# Designing a minibinder for ribosome-binding factor A

A tyrosine on a strand, with loops and helices nearby, is the most distinctive residue of this site on ribosome-binding factor A from an unclassified Parcubacteria group organism. Every structure here is modeled, and every binding outcome is a prediction rather than a measurement.

Target: MSNVPSYLSFEPTAQPSHRKERVAHAVKEALVTILQKESVLESAAMMTITKVVVSDDYQWADMWVSVYPFSHTDEVIEELQSQIMFLQKELNKKVPMRHTPKLRFHADTTSHDKEAASKKIAELIEGDESA

Starting binder: SKEERKENKKILQKMKITAVIFYLKLDKAAEQGDLKGLKDFRKEFKKQAKEIKKKYKDNKFIQKKIKKHLKDIEEHYKSALKAYKERQ

The two are predicted to dock like this:
Amino acid sequence: MSNVPSYLSFEPTAQPSHRKERVAHAVKEALVTILQKESVLESAAMMTITKVVVSDDYQWADMWVSVYPFSHTDEVIEELQSQIMFLQKELNKKVPMRHTPKLRFHADTTSHDKEAASKKIAELIEGDESA
Amino acid sequence: SKEERKENKKILQKMKITAVIFYLKLDKAAEQGDLKGLKDFRKEFKKQAKEIKKKYKDNKFIQKKIKKHLKDIEEHYKSALKAYKERQ
Repeated sequence: MSNVPSYLSFEPTAQPSHRKERVAHAVKEALVTILQKESVLESAAMMTITKVVVSDDYQWADMWVSVYPFSHTDEVIEELQSQIMFLQKELNKKVPMRHTPKLRFHADTTSHDKEAASKKIAELIEGDESA
Repeated sequence: SKEERKENKKILQKMKITAVIFYLKLDKAAEQGDLKGLKDFRKEFKKQAKEIKKKYKDNKFIQKKIKKHLKDIEEHYKSALKAYKERQ
């Protein structure tokens, strides 16, 4: 055996940076599901979670959100914030960690989400073509 | 009731998809220099909104949301028209 067996090293196989990325990925996937299933947003806009960053101490998950039309960005962020306790509760159910990171939402003003919205709408129309 | 909330969410989701479709139509018309298309899409949305108002006349939640969507579409129309004029 060229490497020390894991039970001898007592070292986890994942580095801290890999764990942060795995937590961020899990949070993102869970939140996407929650937002779709619960129809949380009442605003007539499309939103995309473009980036999730988990803090080094895992206390915070910073979520960047891109909105189409862009003019609805503040409204969408405010709506997400107004429901933060509900979203946090649902996240805690889906990502059962000892201390699930607390959500913070930020506007992502660098994305051109018109194309993403167009693509998603086209997919929905095509799926409903027989109706 | 929970059933009412669930039904309202379904109706609202369809309304939101429709509104986004019209945002895209307005933007495309403006990008293509199709001023008649801009005006026609705005008018078409208002017609569809009128149908929603009639169909759900006793639903205060939907009435509030369609009024909001009408305001939002009007603001988007004005923004799309302004963006087109600035490109000319």

The 88-residue binder lays helix 1 against target Tyr68, the loop around Glu42 and Ala44, and the helix bearing Ile121. Binder helix 3 also meets that loop. Each candidate mutates the parent sequence, meaning the best design so far.

1. Q: Is Tyr23Phe/Lys65Met an upgrade over the starting binder? A: Yes, a predicted upgrade, and it becomes the parent sequence. Binder Phe23 gives up hydrogen bonds to target Ala44 and His72 but nestles among Ala44, Tyr68, Pro69 and His72, suggesting the ring suffices. Binder Met65 still touches target Glu42, whose salt bridge passes to binder Lys64.

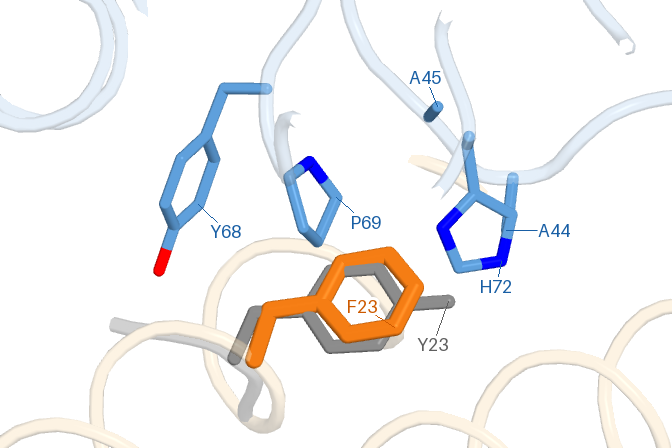
Tyr23Phe beside target Ala44, Tyr68, Pro69 and His72, with the old side chain gray, the new orange and the target blue. The close-ups each come from a single predicted structure, whose polar contacts are dashed; the text counts only contacts that most of the models share.

2. Q: Is binding preserved in the Lys14Tyr/Lys68Gly candidate? A: No, predicted binding is greatly reduced. Binder Lys14 only grazes the target, whereas Lys68 pairs with target Glu75. Glycine removes that charge and may loosen helix 3, though the model cannot place this candidate reliably.

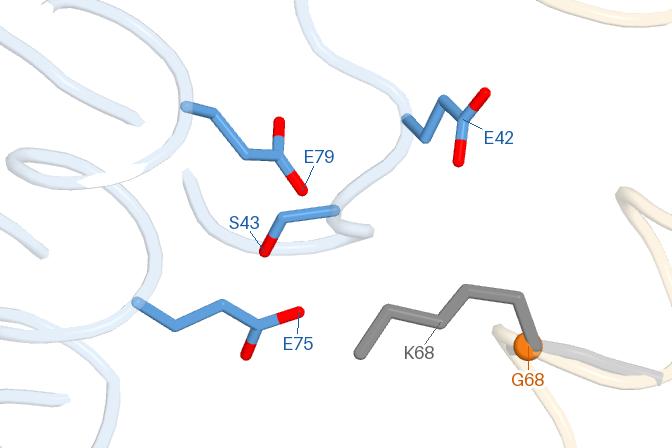
Lys68Gly, overlaid on the parent pose, near target Glu75.

3. Q: Does Lys9Asn/Glu31Trp tend to improve or spoil binding? A: Seemingly neither, by prediction, so the parent sequence stays. Binder Asn9 trades a salt bridge with target Glu38 for hydrogen bonds to target Lys37 and Ser39. These may offset losing binder Glu31's bridge to target Lys114 and some packing on target Ile121 and Leu124.

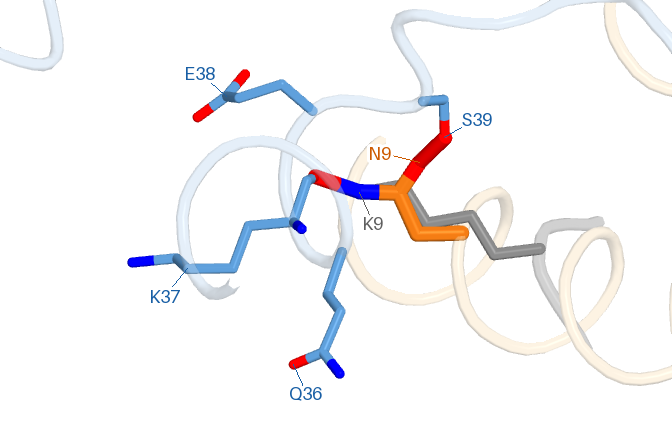
Lys9Asn beside target Lys37, Glu38 and Ser39.

4. Q: Would switching to Ile17Val/Asp27Glu/Met65Pro improve our hit? A: No, a large predicted setback, with no dependable pose. The mutations alter residues touching target Ile121, Leu124, Tyr68 and Glu42. Proline could also disrupt helix 3, so the blame cannot be assigned.

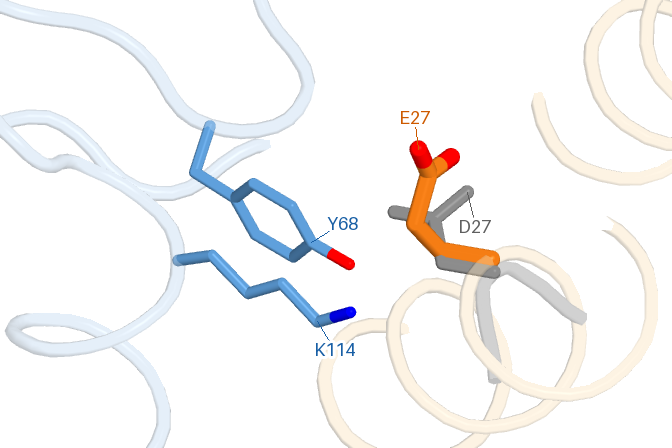
Asp27Glu, overlaid on the parent pose, near target Tyr68 and Lys114.

5. Q: Is Lys9Leu/Asp27Gln an upgrade over the parent sequence? A: No, a steep predicted downgrade, and its placement is uncertain. Binder Lys9 bridges to target Glu38, and binder Asp27 hydrogen-bonds to target Tyr68. Candidate 3 tolerates losing that bridge, which casts suspicion on Gln27, although leucine also lacks asparagine's polar groups.

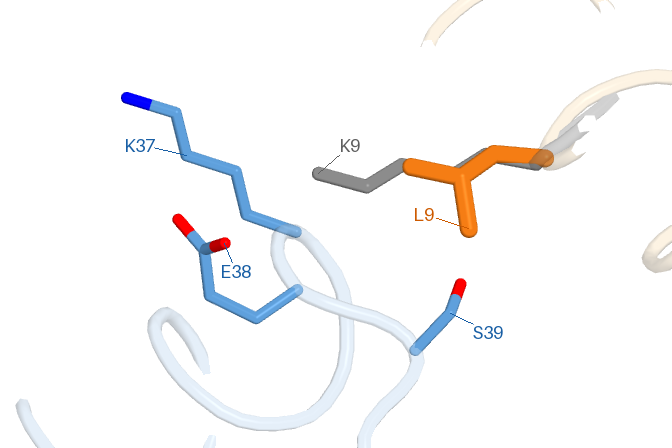
Lys9Leu, overlaid on the parent pose, near target Glu38.

6. Q: Is binding preserved in the Phe61Tyr/Arg87Leu candidate? A: Preserved and improved, the model predicts, and both mutations carry forward. Binder Phe61 has no stable target contact, but Tyr61 rests against target Glu42 and hydrogen-bonds to it. Binder position 87 makes no lasting contact either way, so the added hydroxyl is the likelier contributor.

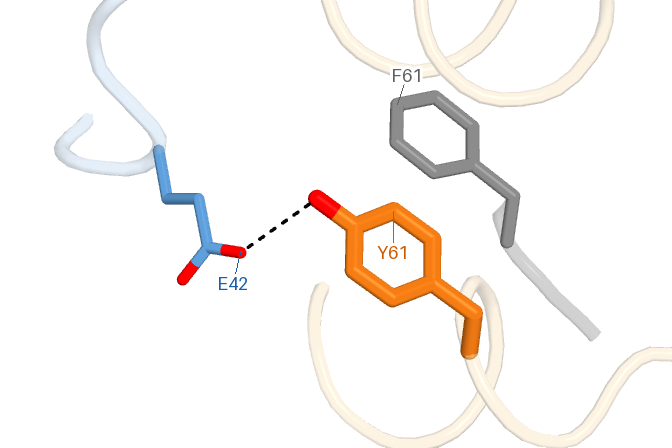
Phe61Tyr beside target Glu42.

7. Q: Does Ile21Lys/Lys25Leu tend to improve or spoil binding? A: It spoils predicted binding badly. Binder position 21 shifts from target Ile121 to Ile125, while position 25 stays out of contact. A charge probably suits these greasy neighbors poorly.

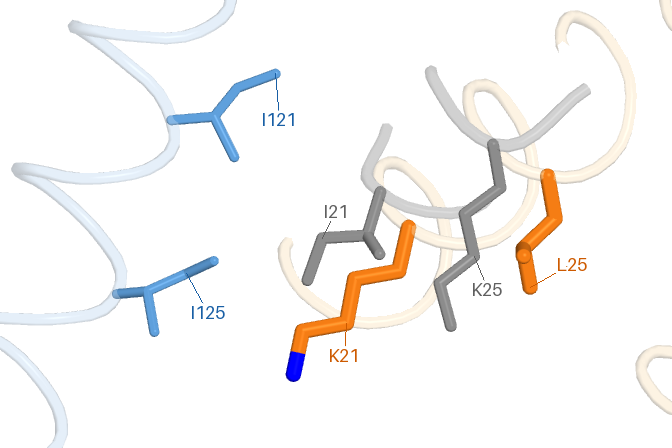
Ile21Lys/Lys25Leu with target Ile121 and Ile125.

8. Q: Would swapping the parent sequence for Phe23Ile/Glu31Tyr improve our hit? A: No, a major predicted setback, without a trustworthy complex. The binder loses its ring beside target Tyr68 and its charge partner for target Lys114. Candidate 3 tolerates the latter loss, which points toward the ring.

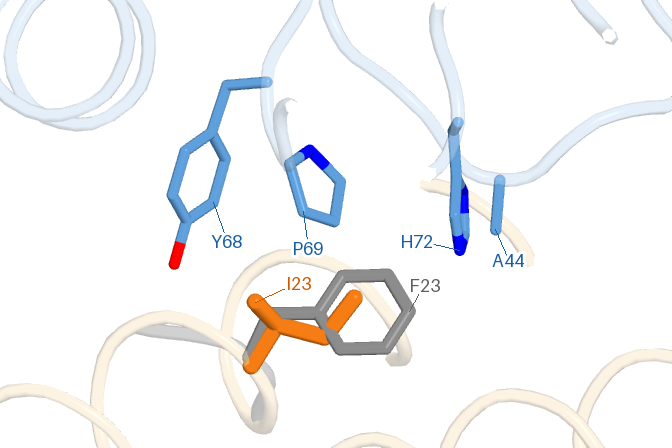
Phe23Ile, overlaid on the parent pose, near target Tyr68, Pro69 and His72.

9. Q: Is Ala19Val/Phe23Ile an upgrade for binding? A: No, a severe predicted downgrade, again with an unresolved pose. Binder Ala19 only brushes target Ala44. Phe23Ile recurs from candidate 8, suggesting a branched side chain cannot replace the flat ring.

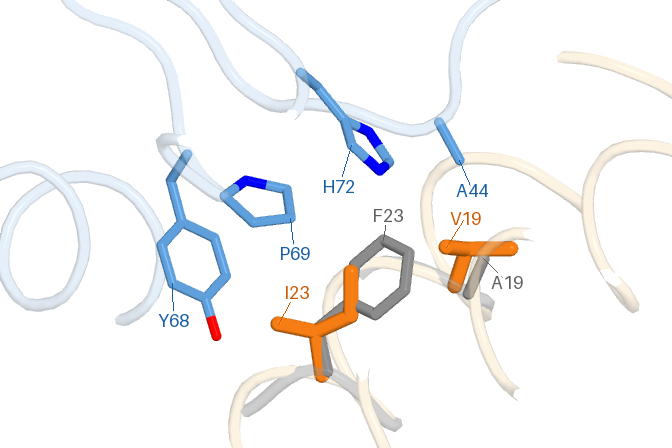
Ala19Val/Phe23Ile, overlaid on the parent pose, near target Ala44 and Tyr68.

10. Q: Is binding preserved with Leu24Val/Asp27Glu? A: No, modeled binding falls sharply. Binder Val24 still touches target Tyr68 but loses leucine's backbone hydrogen bond to it and its reach to target Ile121. Binder Glu27 keeps the bond to Tyr68 and now leans on it. Either change in length could upset the fit.

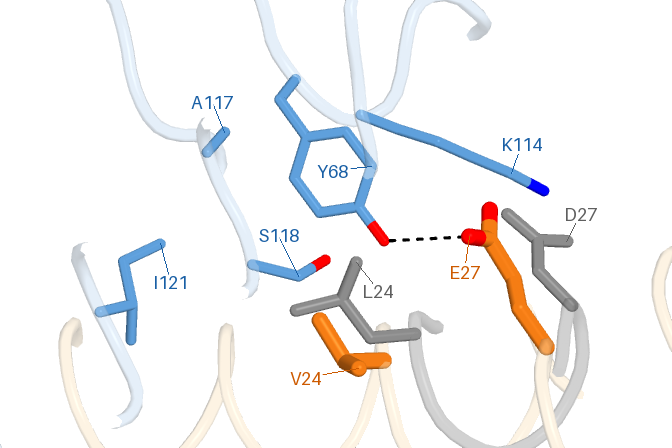
Leu24Val/Asp27Glu beside target Tyr68, Lys114 and Ile121.

11. Q: Does His69Phe/Glu86Ala tend to improve or spoil binding? A: It tends to spoil it in the model. Binder Phe69 keeps target Ala44 and adds Ser43, while binder Lys16 and Val20 lose some packing on that loop. With position 86 out of contact, losing histidine's polarity may be the cost.

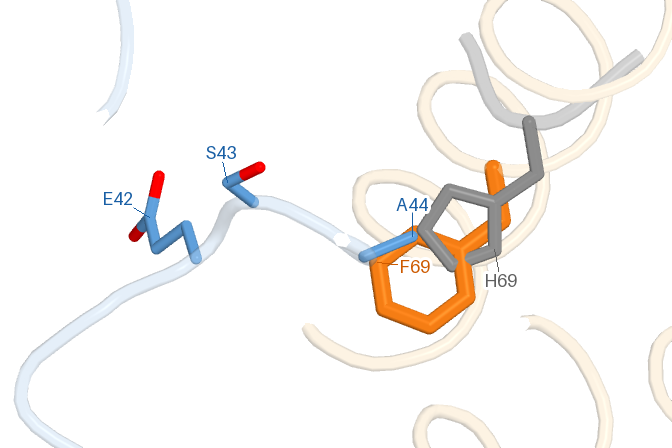
His69Phe beside target Glu42, Ser43 and Ala44.

12. Q: Would adopting Asp27Glu/Glu31Gln improve our hit? A: No, a large computed setback. Binder Glu27 still hydrogen-bonds to target Tyr68, but binder Phe23's backbone no longer does, and Gln31 drops the bridge to target Lys114. Given candidate 3, the longer acid at 27 is the stronger suspect.

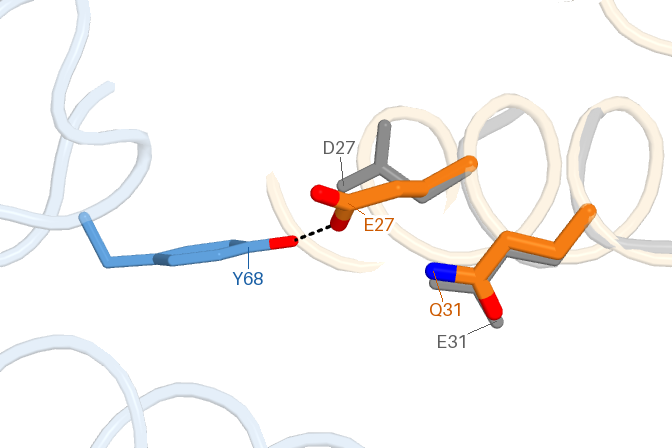
Asp27Glu/Glu31Gln with target Tyr68, the parent overlaid on the new pose.

13. Q: Is Leu12Tyr/Lys16Leu/Leu24Arg an upgrade over the parent sequence? A: No, a heavy predicted downgrade, and no pose is convincing. Binder Leu12 normally touches target Glu42, and binder Lys16 hydrogen-bonds to target Leu41's backbone, which a leucine side chain cannot do. Binder Arg24 also brings charge toward target Tyr68 and Ile121. Any of these could hurt.

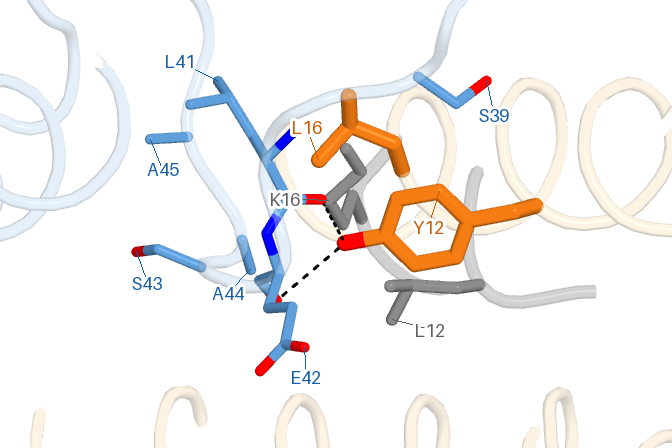
Leu12Tyr/Lys16Leu near target Leu41, Glu42 and Ala44.

14. Q: Is binding preserved with Lys9Glu/Ala19Leu/Leu24Asp? A: No, it is predicted to be far weaker, with the contacts left uncertain. The binder reverses a charge near target Glu38 and Ser39, adds bulk by Ala44, and offers an acid to Tyr68 and Ile121. Burying that aspartate would plausibly be costly.

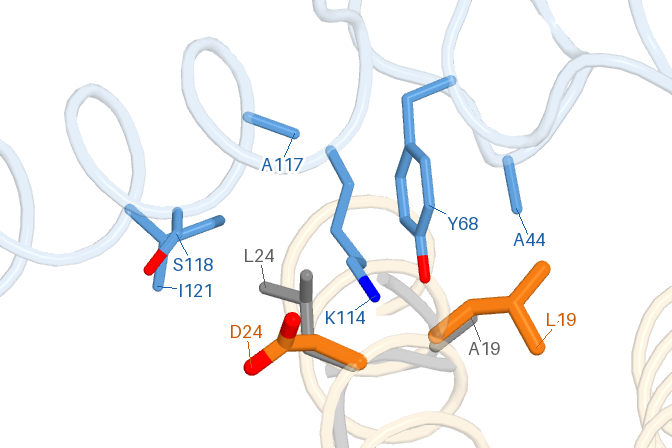
Ala19Leu/Leu24Asp, overlaid on the parent pose, near target Ala44, Tyr68 and Ile121.

15. Q: Does Tyr61Arg/Asp72Met/His76Asp tend to improve or spoil binding? A: It severely spoils predicted binding, leaving no reliable arrangement. These helix 3 positions meet target Glu42, His72 and Pro69, respectively. Disturbing them together apparently outweighs any relief from removing binder Asp72's charge near target Glu75.

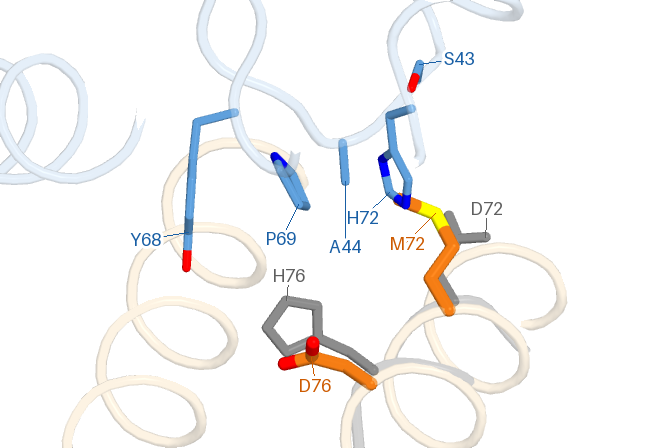
Asp72Met/His76Asp, overlaid on the parent pose, near target Pro69 and His72.

16. Q: Would switching to Leu12Phe/Leu24Asn improve our hit? A: No, a big predicted setback, and the docking is doubtful. Binder Phe12 enlarges a residue touching target Glu42, while Asn24 replaces nonpolar packing on target Tyr68 and Ile121. As with arginine and aspartate, polarity at 24 may be unwelcome.

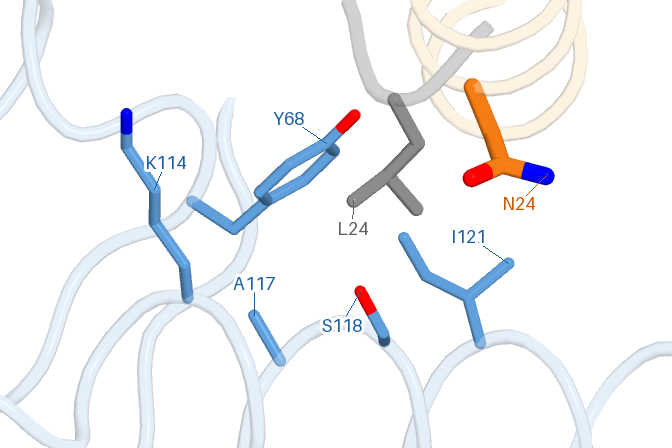
Leu24Asn near target Tyr68 and Ile121.

17. Q: Is Gln13Met/Phe41His an upgrade for binding? A: No, a predicted downgrade. Binder Gln13 merely skims target Ser39, and neither Met13 nor binder position 41, on helix 2, holds a target contact. Loop contacts shift elsewhere, but they do not clearly explain the result.

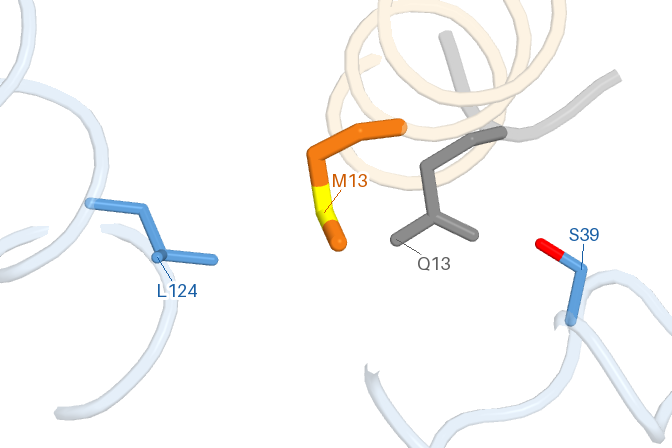
Gln13Met with target Ser39 and Leu124.

18. Q: Is binding preserved with Ile21Leu/Lys68Phe? A: No, computed binding drops steeply, and the model finds no secure placement. Binder Leu21 reshapes the side chain facing target Ile121, and binder Phe68 cannot bridge to target Glu75. Candidate 2 removes the same lysine, hinting that this bridge matters.

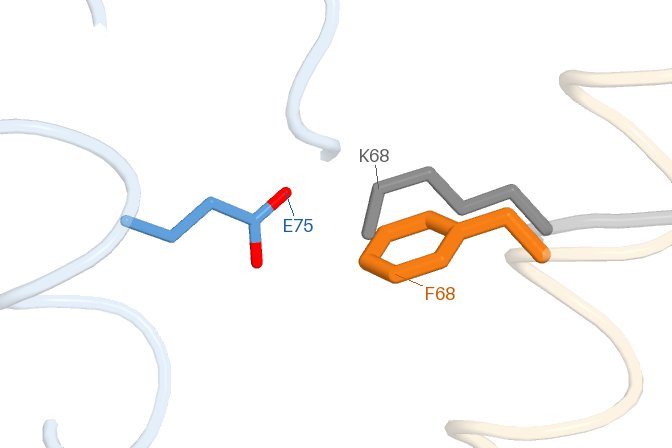
Lys68Phe, overlaid on the parent pose, near target Glu75.

19. Q: Does Ala19Ile/Phe22Tyr/His69Tyr tend to improve or spoil binding? A: It tends to improve predicted binding, and all three mutations are kept. Binder Ile19 turns a glancing touch on target Ala44 into packing, while binder position 22 stays out of contact. Binder Tyr69 retains Ala44 and hydrogen-bonds to target Glu42's backbone. Candidate 11's phenylalanine cannot make that bond, so the hydroxyl may help, though its effect is not isolated.

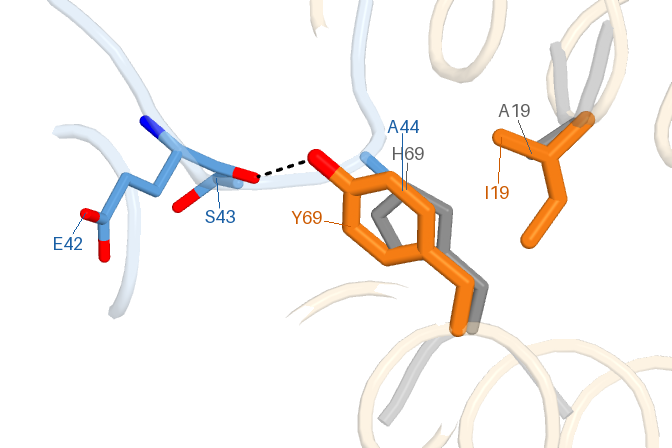
Ala19Ile/His69Tyr beside target Glu42, Ser43 and Ala44.

Candidate 19 is the overall best, with far better predicted binding than the start and a confidently modeled interface. It carries Ala19Ile/Phe22Tyr/Tyr23Phe/Phe61Tyr/Lys65Met/His69Tyr/Arg87Leu.

Final binder: SKEERKENKKILQKMKITIVIYFLKLDKAAEQGDLKGLKDFRKEFKKQAKEIKKKYKDNKYIQKMIKKYLKDIEEHYKSALKAYKELQ

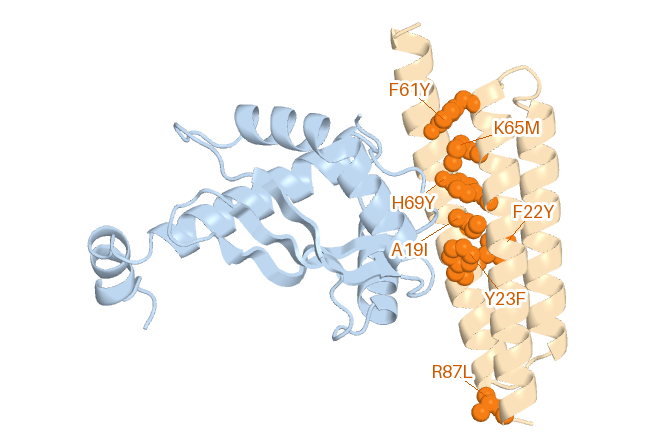
The final complex, with the target pale blue, the binder pale orange and side chains that differ from the start as orange spheres.

The predictions favor a largely nonpolar face on binder helix 1. Phe23 and Leu24 sit against target Tyr68, binder Ile17, Val20 and Ile21 cover target Ile121, and binder Ile19 meets target Ala44. A short acid, binder Asp27, hydrogen-bonds to target Tyr68.

Around that face, they favor side chains that can make polar contacts. Binder Tyr61 and Tyr69 hydrogen-bond to target Glu42, with binder Met65 packed alongside. Binder Lys16 reaches target Leu41's backbone, and binder Lys68 pairs with target Glu75. The bridge from binder Glu31 to target Lys114 looks more negotiable.

On the binder, the predictions argue against losing the ring at 23, shrinking Leu24 or making it polar, lengthening Asp27, charging position 21, removing Lys68, and putting proline or glycine into helix 3. Every candidate combines mutations, so these single-position preferences remain inferences.